Q: What are the target and the starting design?

A: The target is an ABM domain-containing protein from Phaeosphaeriaceae: MAASATPQAAITTSVHVKVIVDPVNTAAFLAALKRAQTVVTALPESVSWELYHKPEAPGEFRYTENWNASLEWIMAAAAENEACQEYFATTEKMLIKPREMEVWTRMDGDGWVVLKE

The starting binder is a nanobody: QVQLVESGGGLVQPGGSLRLSCAASGFTPSNSIMGWFRQDPGKEREFVAALSWGAGLAAYADSVKGRFTISRDNAKNTLYLQMNNPKPEDTAVYYCARHVKKGYTSDPRAYEYWGQGTQVTVSS

Predicted starting complex, target first:
Amino acid sequence: MAASATPQAAITTSVHVKVIVDPVNTAAFLAALKRAQTVVTALPESVSWELYHKPEAPGEFRYTENWNASLEWIMAAAAENEACQEYFATTEKMLIKPREMEVWTRMDGDGWVVLKE
Amino acid sequence: QVQLVESGGGLVQPGGSLRLSCAASGFTPSNSIMGWFRQDPGKEREFVAALSWGAGLAAYADSVKGRFTISRDNAKNTLYLQMNNPKPEDTAVYYCARHVKKGYTSDPRAYEYWGQGTQVTVSS
């Protein structure tokens, strides 16, 4: 049995978020995001979480949340979570554009999932 | 007092568009999941779409994906349903609702507060 492969077969939902903040707000934005990330990744249903930036485009970020949960569960959990509520309320005024949120299902099987050490 | 008041219903032709509004008062929407449901006479309410207000995450019934968009205006405390390319089977009374109980956002039993509804009729 391949225990490391089994947890990745459990990802049902991937949430991809693009945010663009005024660069003057970068430090405040990242502080707020870190607090939300900490609470989110403490949940057993959270499988992985990554933040990306483009050095040539200050203020532009993308983060990916991989979940072992349905979208509906994730929506309810975020609505009940005080840290998530604070994050959205605090950061909304920092954004130059509305958040772009996409929801995807990971393609399991046929070797599309490859994890390296 | 929680109040939800729908507006914007009416007659629309197939392939056209219509935007429904739901004015919300008596609560802080940022903590809420809000939904749109619809109902034919004699049937149970059918899930159309739901939105986590703070997160902006949205879920849709398969029958409306790609055609309807749920959104909100935080300054006006108003939820919207943009209905593009409506079909005759979209004819129904549309309800705005607030999710307050544990349960899936597609389950009307998880919603406690409901508006009075607005009729949408798609001509055949």

Residues are numbered sequentially along each chain, not by an antibody scheme. All structures and outcomes here are computational predictions about the interface, not measurements.

Q: How does the nanobody sit?

A: It lies mostly against target helices. In CDR1, N31 meets the target's Q85, and I33 rests on M75 and A79. In CDR2, A55 touches F88, and L57 covers L71, M75 and M101. Framework N74 hydrogen-bonds to the target's E92, and Y104 in CDR3 leans on E72.

Q: What do N31D and G56A do to the binder?

A: The pair is predicted to bind worse, with no reliable placement on the target. Originally N31 meets Q85 and G56 grazes M101. The added charge or the loss of glycine's flexibility could be responsible.

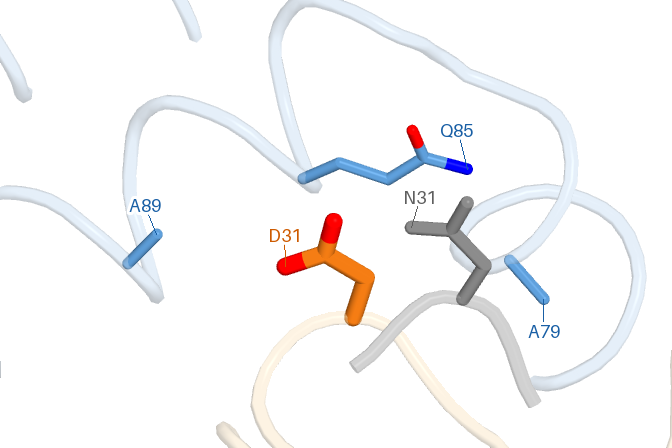
N31D near A79, Q85 and A89, with the old side chain gray, the new one orange and target residues blue. Only one of the repeated predictions is pictured each time, with dashes for its possible hydrogen bonds; the text counts only contacts that most of the models share.

Q: And S52L, in CDR2?

A: It is predicted to bind far better and becomes the reference. Serine scarcely reaches the target's M75, whereas leucine nestles against M75 and A79, and the binder's A59 gains contact with L71. Leucine probably fills a hydrophobic space that the small, polar serine leaves open.

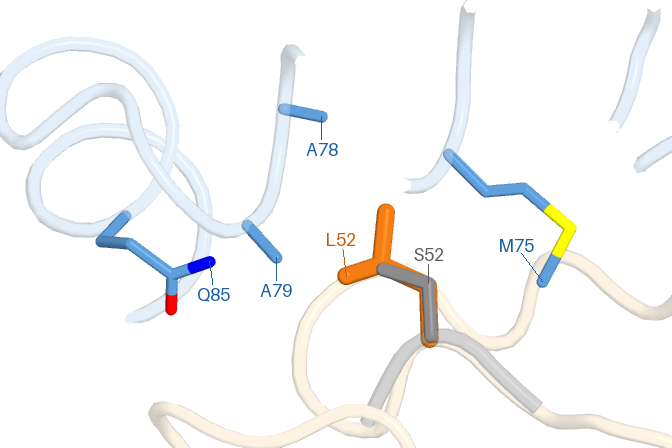
S52L with target residues M75, A78, A79 and Q85.

Q: What about Y104P with S106N, in CDR3?

A: Together they are expected to help, and both carry forward. Proline keeps tyrosine's contact with the target's E72, while asparagine rests against E72 where serine made a hydrogen bond. The binder's T105 gains a backbone-to-backbone hydrogen bond with E72, L52 reaches F88 and A59 meets E72, though N74 loses its bond to E92. The loop may sit more favorably, but neither mutation can be credited alone.

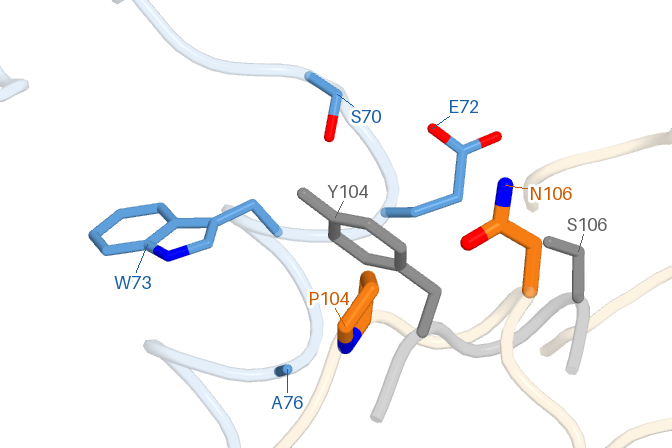
Y104P and S106N with target residues S70, E72, W73 and A76.

Q: How does L52I compare?

A: Predicted binding is far worse. Leucine touches the target's M75, A79 and F88, but isoleucine keeps only M75, and the binder's A59 loses M75. Both are hydrophobic and equally large, so shape seems decisive: isoleucine branches nearer the backbone.

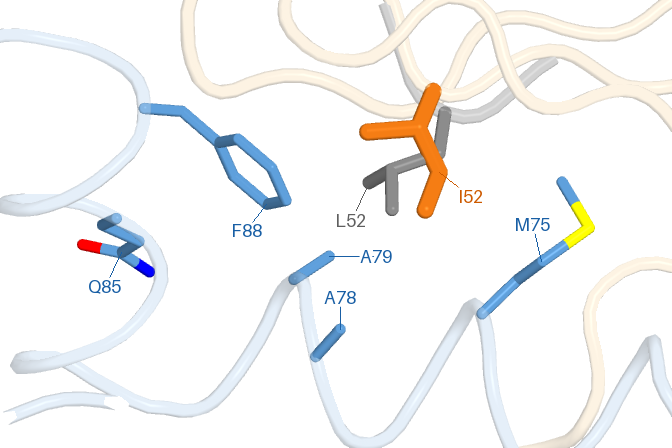
L52I with target residues M75, A78, A79, Q85 and F88.

Q: What happens with G56R and K102D?

A: They are expected to hurt badly. Arginine reaches the target's P98, where glycine only brushed M101. In CDR3, K102's salt bridge with E80 gives way to two negative charges close together. Repulsion is plausible, though replacing G56 may also cost something.

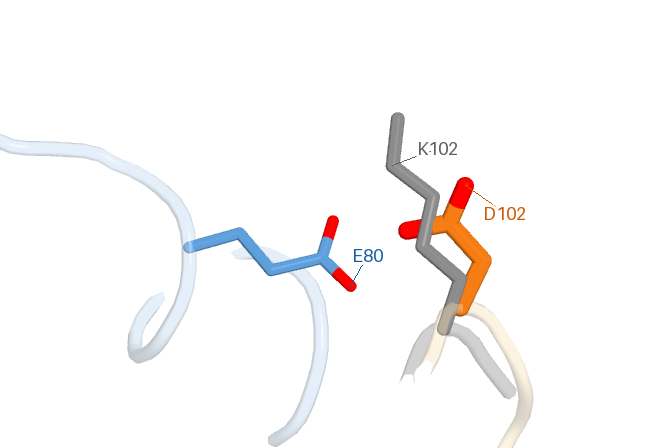
K102D with the target's E80.

Q: And L51I with N106R?

A: This variant is predicted to bind worse. Position 51 only skims the target's M75 either way. Arginine adds a salt bridge to the existing E72 contact, and N31 meets Q85, but L52 loses F88, A59 loses M75 and P104 loses E72. The new charge pair apparently cannot offset the poorer fit.

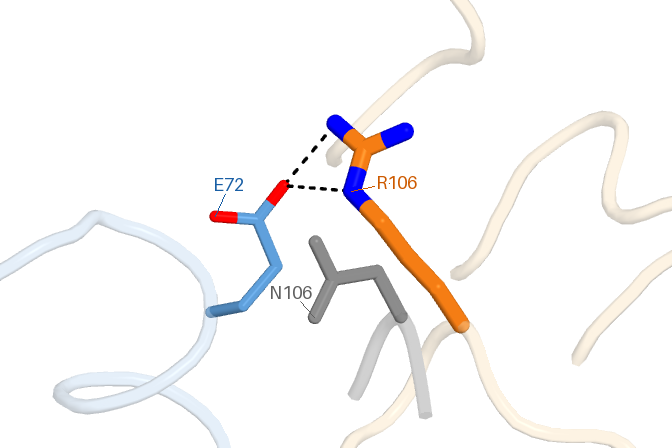
N106R with the target's E72.

Q: What about A58S with N106D?

A: These are expected to hurt. Serine, like alanine, makes only marginal contact with the target's L71 and M75. Aspartate still touches E72 but puts a like charge beside it, a possible cause, and the binder's A59 loses M75.

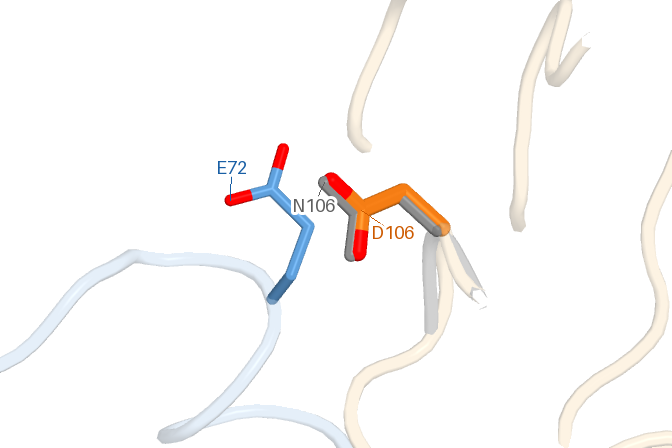
N106D with the target's E72.

Q: What does A55Y do?

A: The prediction is for worse binding. Tyrosine touches the target's F88 just as alanine does, while L52 loses that contact. The large ring may crowd its surroundings without gaining a new partner.

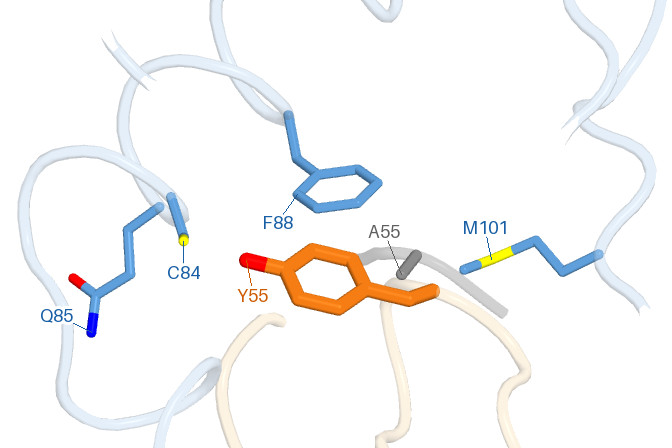
A55Y with target residues C84, Q85, F88 and M101.

Q: And A55E?

A: It is predicted to bind far worse. Glutamate also touches the target's F88, but L52 loses F88 and A59 loses M75. Extra bulk again seems unwelcome, and a charge against this nonpolar surface may add a further penalty.

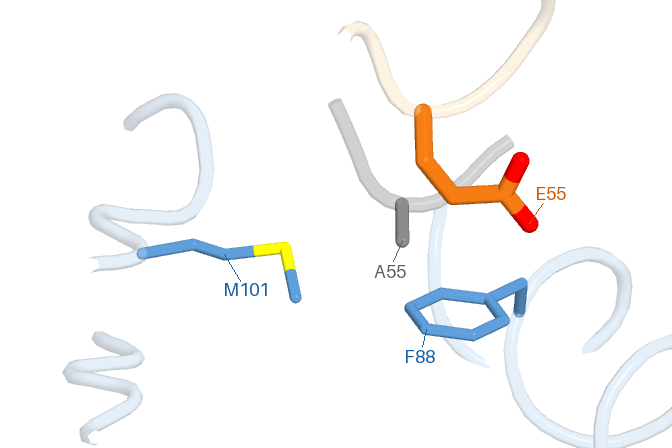
A55E with target residues F88 and M101.

Q: How do G54A and T105R fare?

A: The pair is expected to hurt considerably. Alanine makes fuller contact with the target's F88 than glycine does. Arginine retains contact with E72 and M75 and adds an E72 salt bridge, but its hydrogen bond is no longer backbone-to-backbone. N74 regains E92, yet L52 loses F88, and both A59 and P104 lose E72, suggesting a displaced interface.

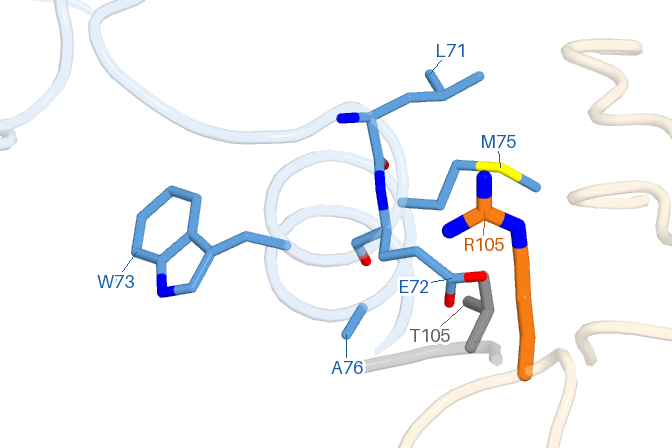
T105R with target residues L71, E72, W73, M75 and A76.

Q: What about I33L with A58L?

A: Binding is predicted to be worse. L33 touches the target's M75, A76 and A79, as isoleucine does, and position 58 stays peripheral despite its larger side chain. N31 meets Q85 and T105 gains a hydrogen bond to E72's backbone, but L52 loses F88, and A59 and P104 lose E72. The contacts don't reveal which mutation is responsible.

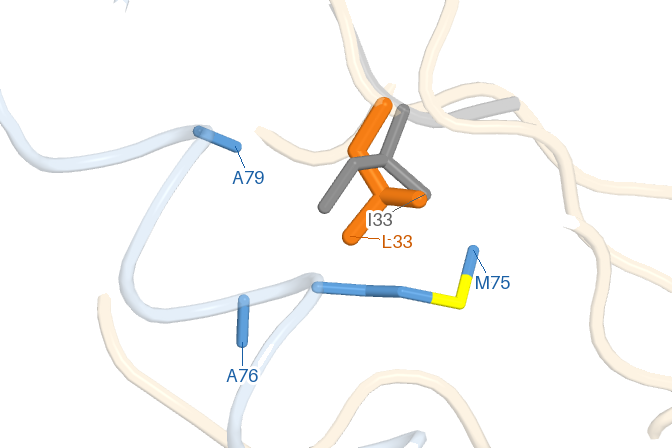
I33L with target residues M75, A76 and A79.

Q: And L52R with T105K?

A: This variant is predicted to bind far worse, and its position on the target is uncertain. In the reference, L52 lies against M75, A79 and F88, and T105 against E72 and M75. Long, charged side chains probably suit these close, partly hydrophobic contacts poorly.

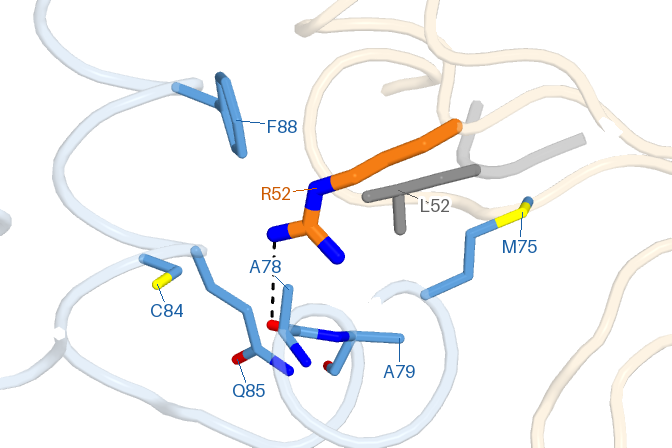
L52R with target residues M75, A78, A79, C84, Q85 and F88.

Q: What do K102T and G103L change?

A: Predicted binding is about the same, so the reference stays. Threonine trades lysine's salt bridge for simple contact with the target's E80, and leucine, like glycine, hardly reaches A76. That salt bridge appears dispensable.

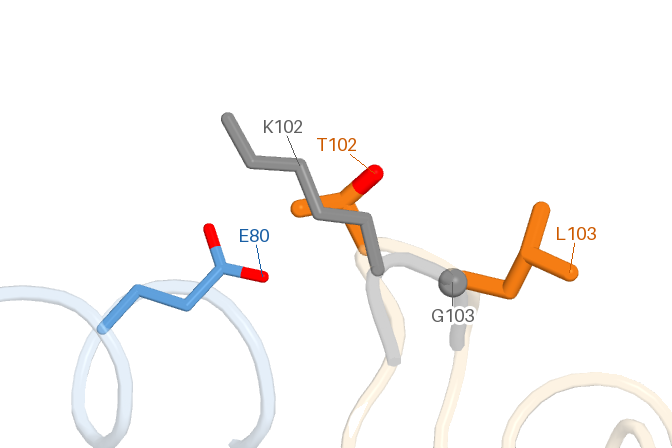
K102T and G103L with the target's E80.

Q: What about G54A with T105A?

A: This combination is predicted to bind better and becomes the reference. Where glycine only grazed the target, A54 rests on F88 and makes a backbone hydrogen bond to R99. A105 preserves threonine's backbone-to-backbone bond with E72 and its contacts with E72 and M75. The earlier G54A variant differs only at 105, so alanine suits that position much better than arginine, though how the two alanines share the gain is unknown.

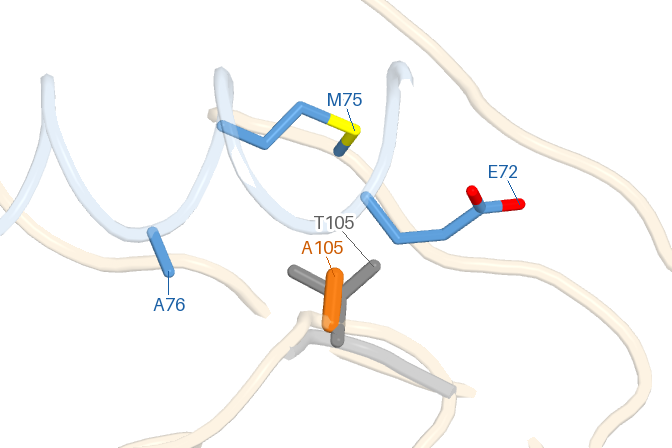
T105A with target residues E72, M75 and A76.

Q: And N31K with K102G?

A: They are expected to make little difference and are not kept. Position 31 only skims the target's A79 and Q85, before and after. K102 already has little contact with E80 in this reference, as does glycine, so both positions seem peripheral.

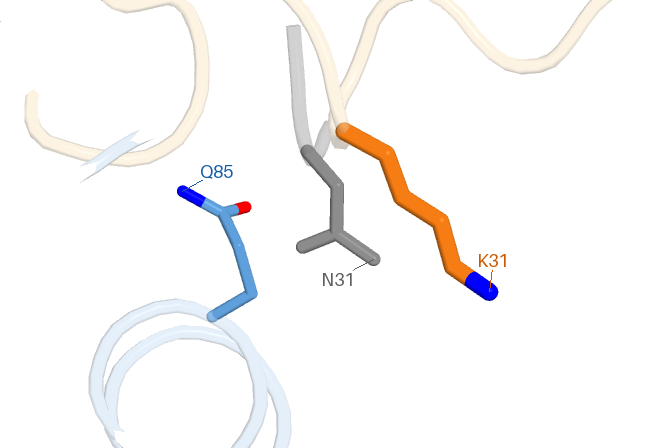
N31K with the target's Q85.

Q: How about A59F with G103M?

A: The variant is predicted to bind far worse. Phenylalanine touches the target's L71, E72 and M75, just as alanine does. Methionine, like glycine, stays marginal to A76 and E80, while K102 gains contact with E80. These contacts don't explain the drop, though crowding at 59 is plausible because a large residue at 103 was tolerated earlier.

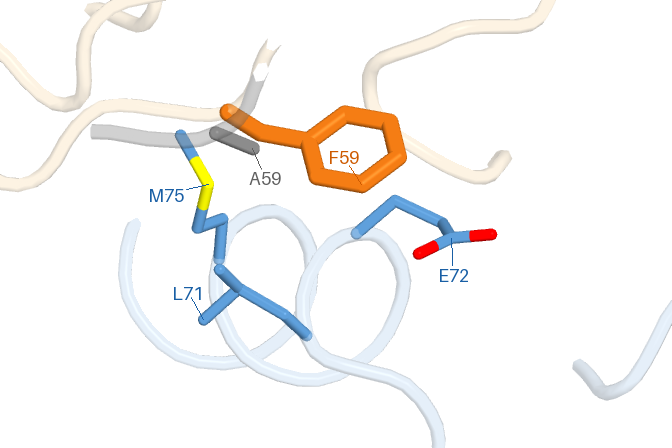
A59F with target residues L71, E72 and M75.

Q: Which design is best overall?

A: The one carrying S52L, G54A, Y104P, T105A and S106N. It is predicted to bind far better than the start, with a confidently modelled interface: QVQLVESGGGLVQPGGSLRLSCAASGFTPSNSIMGWFRQDPGKEREFVAALLWAAGLAAYADSVKGRFTISRDNAKNTLYLQMNNPKPEDTAVYYCARHVKKGPANDPRAYEYWGQGTQVTVSS

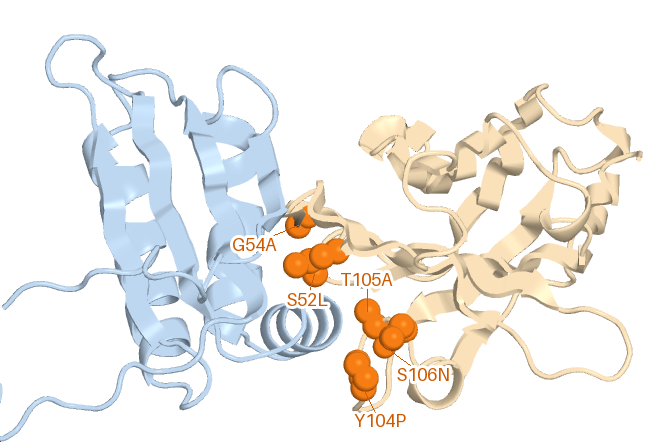
The final complex, with the target pale blue, the binder pale orange and side chains that differ from the start as orange spheres.

Q: What does this target want from a binder?

A: The predictions favor close, nonpolar coverage of the target's M75 and its neighbors L71 and A79, supplied by the binder's I33, L52, L57 and A59. Leucine at 52 is the clearest single gain, and isoleucine is no substitute. Near the target's F88, they favor alanines at 54 and 55, with A54 also hydrogen-bonding to R99. Around the target's E72, they favor the compact, neutral P104, A105 and N106, with a backbone-to-backbone hydrogen bond from 105.

They disfavor bulk or charge at 55 and arginine at 105. Less certainly, since these mutations came in pairs, they argue against replacing G56, enlarging A59, charging 52 or 106, or placing an acid beside the target's E80. Binder positions 31, 102 and 103 tolerate some change. Overall, the predictions reward a snug fit more than added salt bridges.